# An antibody Fv against SdhE

The target is SdhE, an FAD assembly factor from Gammaproteobacteria. The binding site spans helices and an adjoining loop.

Target sequence: MDYNTGMLSEIAYKKLLWHSRRGMWELDILLLPFAEQQLLTLGESEQRLYERLLSEEDQDLFACLVERAVHPDPELQALVVKIREFSKSGVKRPH

Starting Fv: VH: EVQLVQSGAEVKKPGSSVKVSCKASGGEFSRSTISWVRQAPGQGLEWMGGILLALDFTNYAQKFQGRVTITADESTSTAYMELSSLRSEDTAVYYCARVQGPTRNYAFDSWGQGTLVTVSS VL: NFMLTQPHSVSESPGKTVTISCTRSSGDDFYDNIYWYQQRPGSAPTTVIYRDDEPSSGVPDRFSGSIDSSSNSASLTISGLKTEDEADYYCQSVENGMIYTVFGGGTKLTVL

Predicted starting complex, target first:
């Protein structure tokens, strides 16, 4: 359990980075750069939404992130859009 | 079951270009990653680059950057690899290989039969 | 931006066990995403081990993979060695967050 009250703790962030690696090209390319470069700039509520998004099954993430199906939760859908828009900027993972 | 069928062998002169095709049958082409891997005579496998069709995203090995172009035509379920400014050391068998998404692994689950490209004067 | 190093060759007698190593050079991350391919002479490679240490369809159970994080290496183990196992074996790994893959230099397995 994270001993901090927010999603900004070093341990909590490292766990989110780890879970952003889904083991498939499509999701890794969308999620890893976002987690590395954008997640910490978001407010606490959006960071919690990101954690909720990562709890989804990979098939469902693929549908909404890659194939553009609309996620039924409007708050998660707004985050999905933000992730896709960040990827369109052409930013590559630093490594 | 997915099959990858490549275009036939080619003989090319130094300085020219070659374009190899890889037609996929079966599976979901639009959800595939298609990589190109070559193997010179007596040598190991060498990854050249790949295309992620669902995102239209392409990356190349540094060695081939500027000489290789990988494309795909979804209407024919065909990927292409073009290598320009050919030299004798580009003589190799060129394979296409596929990862079918969405799956939680990066292993190539299908390989084409290979296309021999011979570069000689 | 990493390399995978394999022994050039290994040999062993039928019925015995052989292990082929694959060592990743230093880098940011070492992931459990090492894959193994068999290539018989004149043929395209075929996949023998997936990431989660499971043989691909049609591969005998005597093929197994393992990962040793402390030595930054992976191993392909073939038990009950048969003459038809004589082939070249390649390890492969990827870099997450981009389409990028690396093959080891290959290991020629000779069954004496």
């Amino acid at each position: 359990m994270d001993y901090n009250t927010g999603m900004l703790s070093e341990i909590a962030y490292k766990k989110l980075l780890w879970h952003s690696r889904r083991g498939m090209w499509e999701l890794d390319i969308l999620l890893l750069p976002f987690a590395e470069q954008q997640l910490l700039t978001l407010g606490e509520s959006e960071q919690r939404l990101y954690e909720r998004l990562l709890s989804e099954e990979d098939q469902d993430l693929f549908a909404c992130l890659v194939e553009r199906a609309v996620h039924p939760d409007p708050e998660l859908q707004a985050l999905v859009v933000k992730i896709r828009e960040f990827s369109k900027s052409g930013v590559k993972r630093p490594h | 079951e997915v099959q990858l069928v490549q275009s036939g062998a080619e003989v090319k002169k130094p300085g020219s270009s070659v374009k190899v095709s890889c037609k996929a049958s079966g599976g979901e082409f639009s959800r595939s990653t298609i990589s190109w891997v070559r193997q010179a005579p007596g040598q190991g496998l060498e990854w050249m680059g790949g295309i992620l069709l669902a995102l239209d995203f392409t990356n190349y090995a540094q060695k081939f950057q500027g000489r290789v172009t990988i494309t795909a035509d979804e209407s024919t379920s065909t990927a292409y690899m073009e290598l320009s400014s050919l030299r004798s050391e580009d003589t190799a068998v060129y394979y296409c290989a596929r990862v079918q998404g969405p799956t939680r692994n990066y292993a190539f689950d299908s390989w084409g039969q290979g296309t021999l490209v011979t570069v000689s004067s | 931006n990493f390399m995978l190093t394999q022994p050039h060759s290994v040999s062993e007698s039928p019925g015995k066990t052989v292990t082929i190593s694959c060592t990743r050079s230093s880098g940011d991350d070492f992931y459990d995403n090492i894959y193994w391919y068999q290539q018989r002479p004149g043929s395209a490679p075929t996949t023998v081990i997936y990431r989660d240490d499971e043989p691909s369809s049609g591969v005998p159970d005597r093929f197994s993979g393992s990962i040793d994080s402390s030595s930054n290496s992976a191993s392909l183990t073939i038990s009950g060695l048969k003459t038809e196992d004589e082939a070249d074996y390649y390890c492969q790994s990827v870099e997450n967050g981009m389409i990028y893959t690396v093959f080891g230099g290959g290991t020629k397995l000779t069954v004496l």

Structures and outcomes here are all computed, and none of these antibodies has been made or assayed. Numbering runs sequentially along each chain and follows no antibody scheme.

## The heavy-chain loops

What happens with heavy-chain R31V/R104Q? Arg31 touches target Phe62 and forms a salt bridge with Glu67, while Arg104 lies against target Arg22 and Gly23, hydrogen-bonding to the Arg22 backbone.

The pair is predicted to be tolerated, without improvement, so the starting design stays. Val31 loses both contacts, whereas Gln104 keeps the backbone bond and adds a hydrogen bond to target Asp58. Losses and gains may cancel.

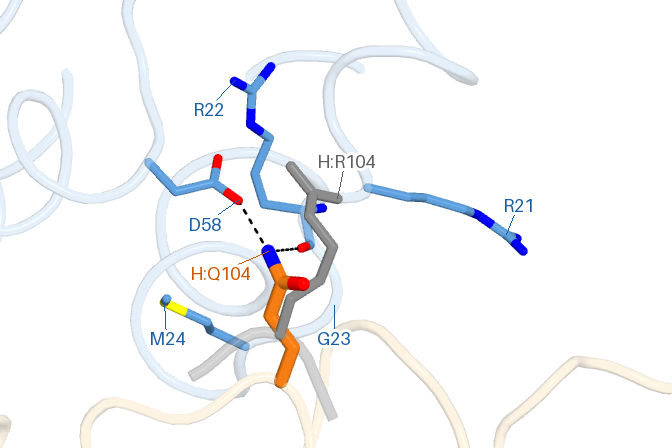
Heavy-chain R104Q, with the old side chain gray, the new one orange and target residues, including Arg22, Gly23 and Asp58, blue. In every panel, a dashed line is a polar contact in that particular model; the discussion ignores those that don't recur across predictions.

Heavy-chain Gly101 only grazes target Glu26. What does G101I do?

The modelled interaction gets much stronger, making this the best design so far. Ile101 packs against target Glu26 and Phe62, although heavy-chain Tyr106 loses contact with target Gly23. The hydrophobic side chain probably fills space that glycine leaves empty.

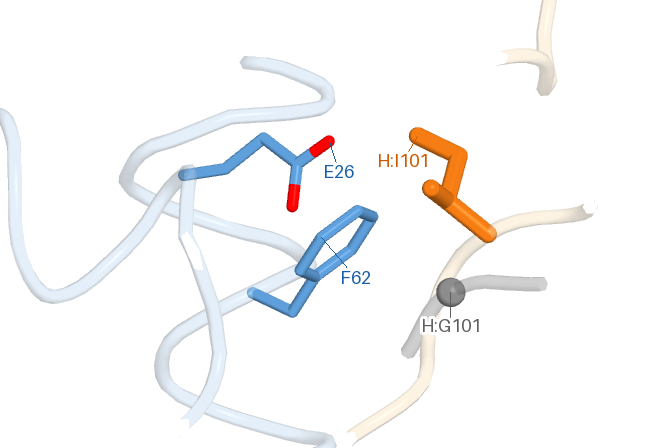
Heavy-chain G101I beside target Glu26 and Phe62.

Heavy-chain Phe57 now rests on target Ile29 and Lys92. How does F57I fare?

It scores far below the best design so far and is dropped. Ile57 hardly reaches target Ile29, and heavy-chain Leu52 and Leu55 lose some packing, despite new contacts elsewhere. The aromatic ring may both reach the target and support its neighbours.

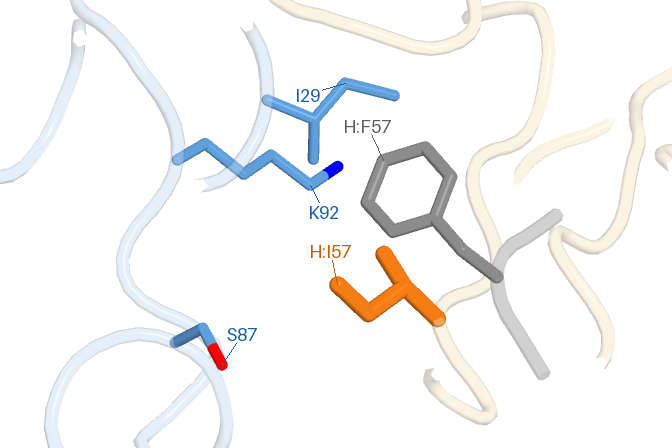
Heavy-chain F57I with target Ile29, Ser87 and Lys92.

What about heavy-chain L52M, where leucine sits against target Trp25 and Glu26?

The modelled interaction gets weaker, so leucine stays. Met52 keeps both contacts and adds target Ile29, while hydrogen bonds shift elsewhere, including loss of the one from heavy-chain Tyr106 to target Trp25. Leucine's shape may matter more than extra reach.

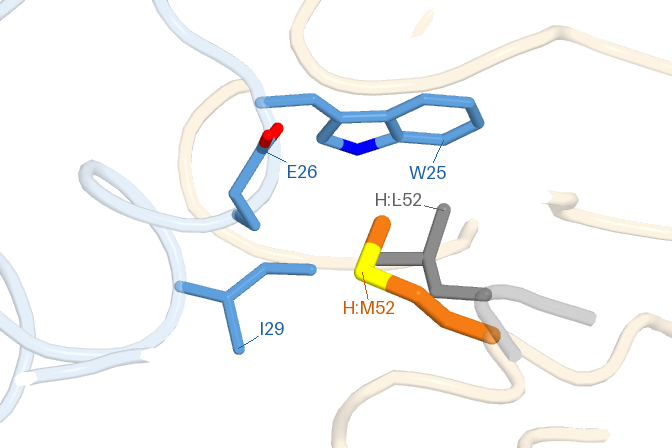
Heavy-chain L52M with target Trp25, Glu26 and Ile29.

## Where both chains meet target Trp25

Heavy-chain Tyr106 packs against target Trp25 and hydrogen-bonds to its backbone. What follows from Y106M?

This mutation is predicted to be damaging and is not kept. Met106 still touches Trp25, but the hydrogen bond disappears, as does packing between heavy-chain Leu52 and that tryptophan. Tyrosine probably suits this spot by offering both a ring and a hydroxyl.

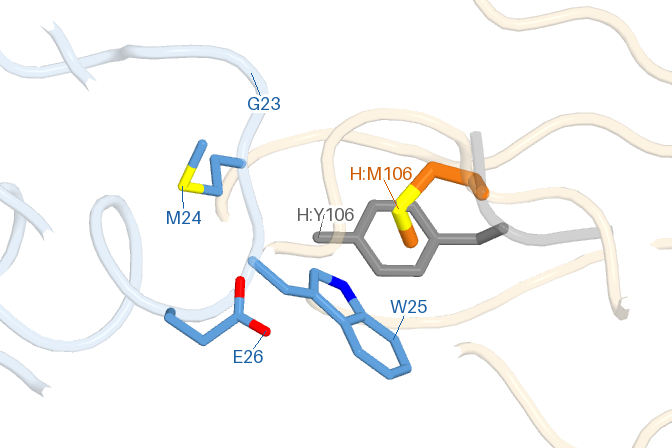
Heavy-chain Y106M beside target Gly23 through Glu26.

How does heavy-chain Y106L behave together with light-chain E95D? The first replaces the same tyrosine, and the second shortens a glutamate that skims target Trp25 and His95.

The variant scores far below the best design so far and is discarded. It cannot be placed reliably on the target, so its contacts are unknown. Losing tyrosine plausibly contributes, but the two effects cannot be separated.

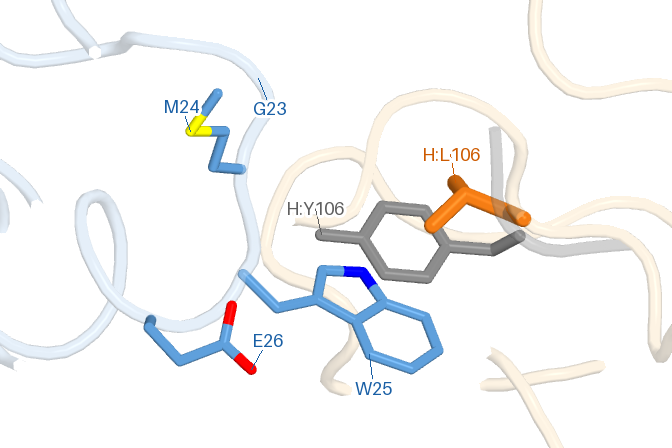
Heavy-chain Y106L, laid onto the earlier design's pose, with target Gly23 through Glu26.

What if heavy-chain R104K accompanies light-chain T101M? Arg104 now touches target Met24, bonds to the Arg22 backbone and forms a salt bridge with Asp58. Thr101 just brushes target Trp25.

The pair is predicted to be advantageous and joins heavy-chain G101I in the best design so far. Lys104 retains those interactions and adds packing against target Asp58, while Met101 settles against Trp25. Heavy-chain Phe57 loses contact with target Lys92. The gain could come from a better-fitting positive side chain, more hydrophobic cover for the tryptophan, or both.

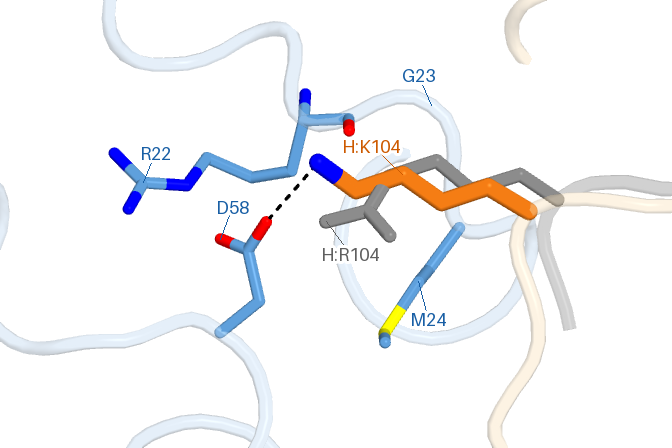
Heavy-chain R104K with target Arg22, Gly23, Met24 and Asp58.

Heavy-chain Phe57 contacts target Ile29, and light-chain Ile99 contacts target Trp25. What does F57I/I99L do?

The modelled interaction gets much weaker, and neither mutation is kept. Leu99 still meets Trp25, but Ile57 only grazes Ile29, and heavy-chain Ile101 loses target Phe62 as other contacts rearrange. Given its earlier result alone, F57I is the likelier cause.

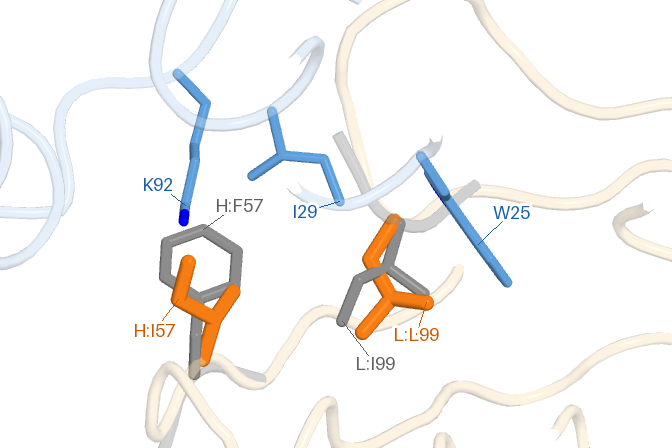
Light-chain I99L and heavy-chain F57I, with the old binder laid onto the new pose, near target Trp25, Ile29 and Lys92.

Light-chain Val94 also lies against target Trp25. What comes of enlarging it with V94I?

The variant scores about level with the best design so far, and valine stays. Ile94 keeps the contact, and the heavy-chain Asp56 backbone gains a hydrogen bond to target Lys92. Either branched side chain seems sufficient.

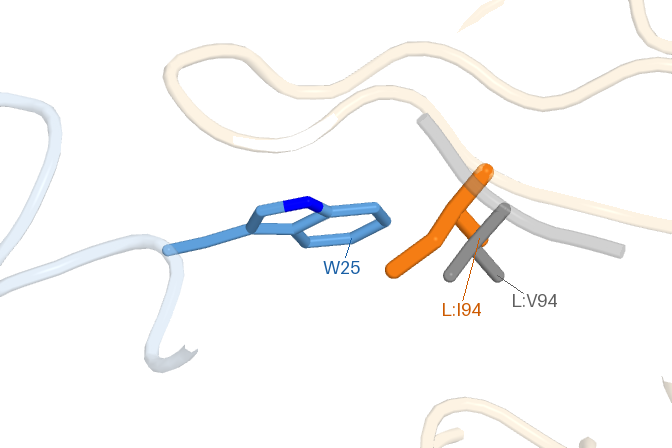
Light-chain V94I beside target Trp25.

## The light-chain rim and the patch around target Glu26

Does light-chain D32N matter, given that Asp32 has no consistent contact with the target?

It is predicted to be tolerated but brings no gain and is left out. Asn32 makes no lasting contact either, so the charge is probably too distant to count.

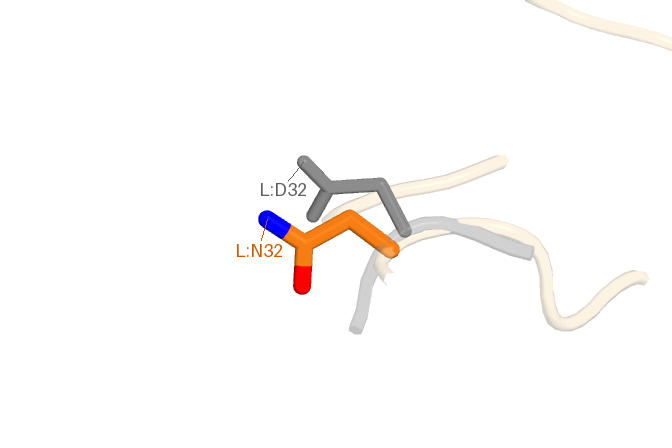
Light-chain D32N, with no target residue close enough to draw.

Heavy-chain Leu52 touches target Trp25 and Glu26, while heavy-chain Pro102 touches target Met24 and Phe62. How does L52I/P102G fare?

It scores below the best design so far and is set aside. Ile52 makes only glancing contacts, and Gly102 trades proline's packing for a backbone hydrogen bond to target Glu26. Reduced packing at either position, or a more flexible loop, could be responsible.

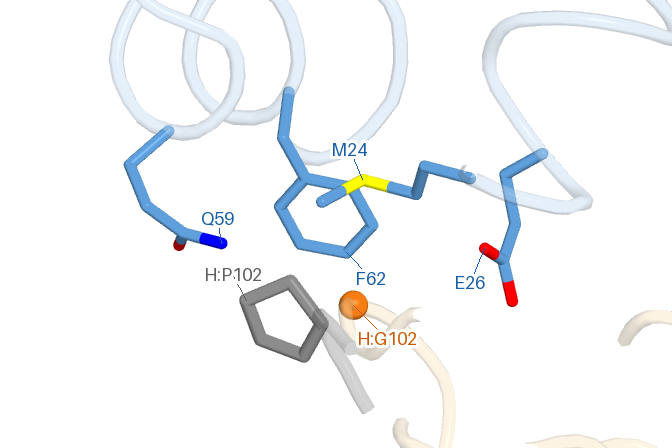
Heavy-chain P102G with target Met24, Glu26, Gln59 and Phe62.

What results from heavy-chain L52V with light-chain M98V? Both old residues engage target Trp25, Leu52 by packing and Met98 through a backbone hydrogen bond.

The combination is predicted to be very damaging and is dropped. Val52 retains only target Glu26, and Val98 now lies against target Arg93. Light-chain Glu95 loses its bond to Trp25, and heavy-chain Lys104 its bond to target Arg22. The fit around the tryptophan seems disturbed, though neither mutation can be singled out.

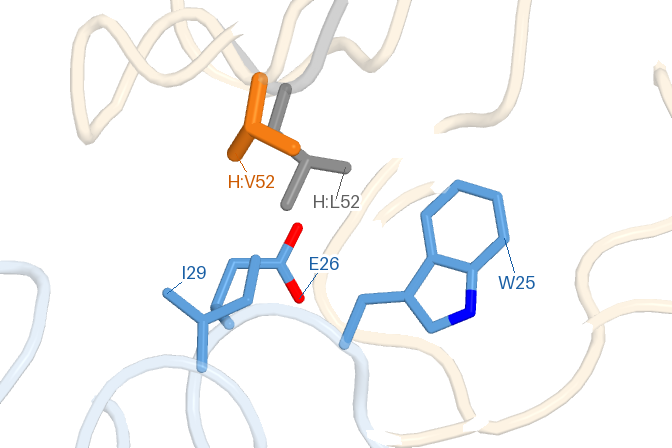
Heavy-chain L52V with target Trp25, Glu26 and Ile29.

What does heavy-chain L52I do alone, at leucine's contact with target Trp25 and Glu26?

The modelled interaction gets weaker, so leucine remains. Ile52 touches both residues, so the contacts do not explain the decline. Branching nearer the backbone may fit less comfortably.

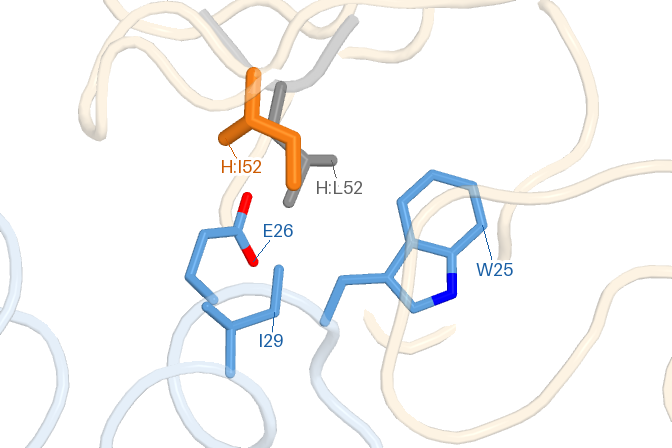
Heavy-chain L52I with target Trp25, Glu26 and Ile29.

Light-chain Tyr100 makes only faint contact with target Trp25. How does Y100W compare?

The modelled interaction is essentially unchanged, and tyrosine stays. Trp100 leans on His95, the target's last residue, which may be too mobile to reward the contact.

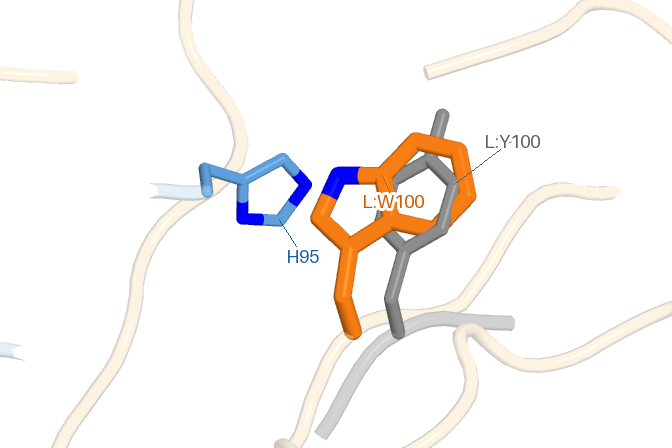
Light-chain Y100W beside target His95.

What happens when heavy-chain L52I is paired with light-chain N96Y? Leu52 meets target Trp25 and Glu26, whereas Asn96 now has no regular target partner.

This variant scores far below the best design so far and is not kept. Ile52 holds only Trp25, and Tyr96 packs against target Arg21. The drop exceeds that of L52I alone, suggesting that the bulky tyrosine adds a cost in this combination.

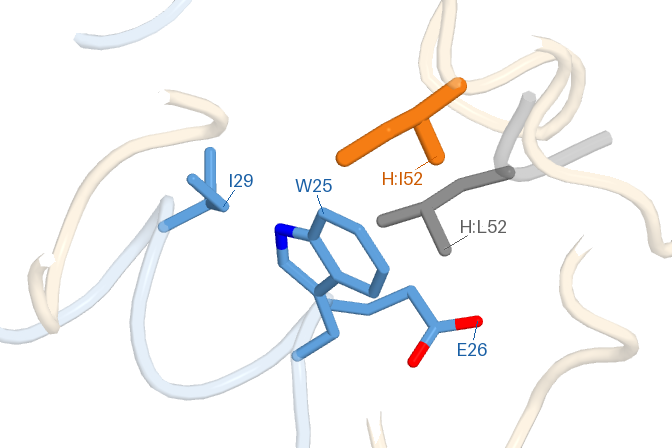
Heavy-chain L52I near target Trp25, Glu26 and Ile29.

Heavy-chain Phe57 rests on target Ile29, and light-chain Met101 on target Trp25. What is the effect of F57V/M101K?

It is predicted to be severely damaging and is discarded. No dependable model of the complex emerges, leaving its contacts unknown. Removing the ring and placing a charge beside the tryptophan are both plausible causes.

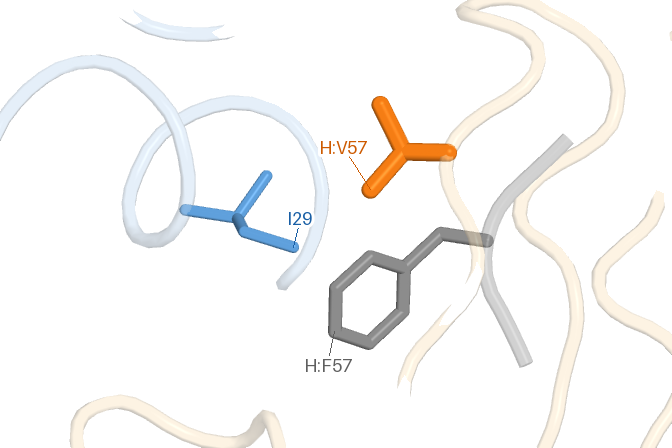
Heavy-chain F57V with target Ile29.

## The whole interface

The best design overall carries heavy-chain G101I/R104K and light-chain T101M. It scores far above the start, and its interface is predicted with moderate confidence.

Final Fv: VH: EVQLVQSGAEVKKPGSSVKVSCKASGGEFSRSTISWVRQAPGQGLEWMGGILLALDFTNYAQKFQGRVTITADESTSTAYMELSSLRSEDTAVYYCARVQIPTKNYAFDSWGQGTLVTVSS VL: NFMLTQPHSVSESPGKTVTISCTRSSGDDFYDNIYWYQQRPGSAPTTVIYRDDEPSSGVPDRFSGSIDSSSNSASLTISGLKTEDEADYYCQSVENGMIYMVFGGGTKLTVL

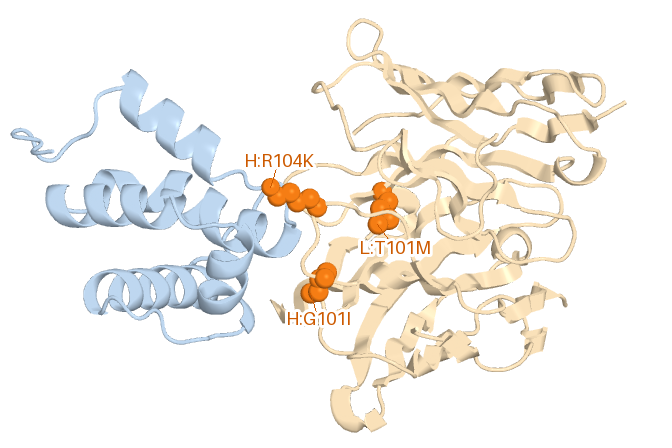
The final complex, with the target pale blue, the binder pale orange and side chains that differ from the start as orange spheres.

The predictions favor surrounding target Trp25 with hydrophobic side chains: heavy-chain Leu52 and Tyr106, the latter also supplying a hydrogen bond, and light-chain Val94, Ile99 and Met101. The clearest gain comes from heavy-chain Ile101 against target Glu26 and Phe62, with heavy-chain Pro102 packing alongside. They also favor an aromatic ring at heavy-chain position 57, facing target Ile29. Heavy-chain Lys104 provides a polar link to target Asp58 and the Arg22 backbone, though its benefit is seen only together with light-chain Met101.

On the same predictions, avoid replacing heavy-chain Phe57 or Tyr106 with aliphatic residues, or exchanging heavy-chain Leu52 even for a close relative. Conservative mutations at light-chain positions 32, 94 and 100 are expected to change little.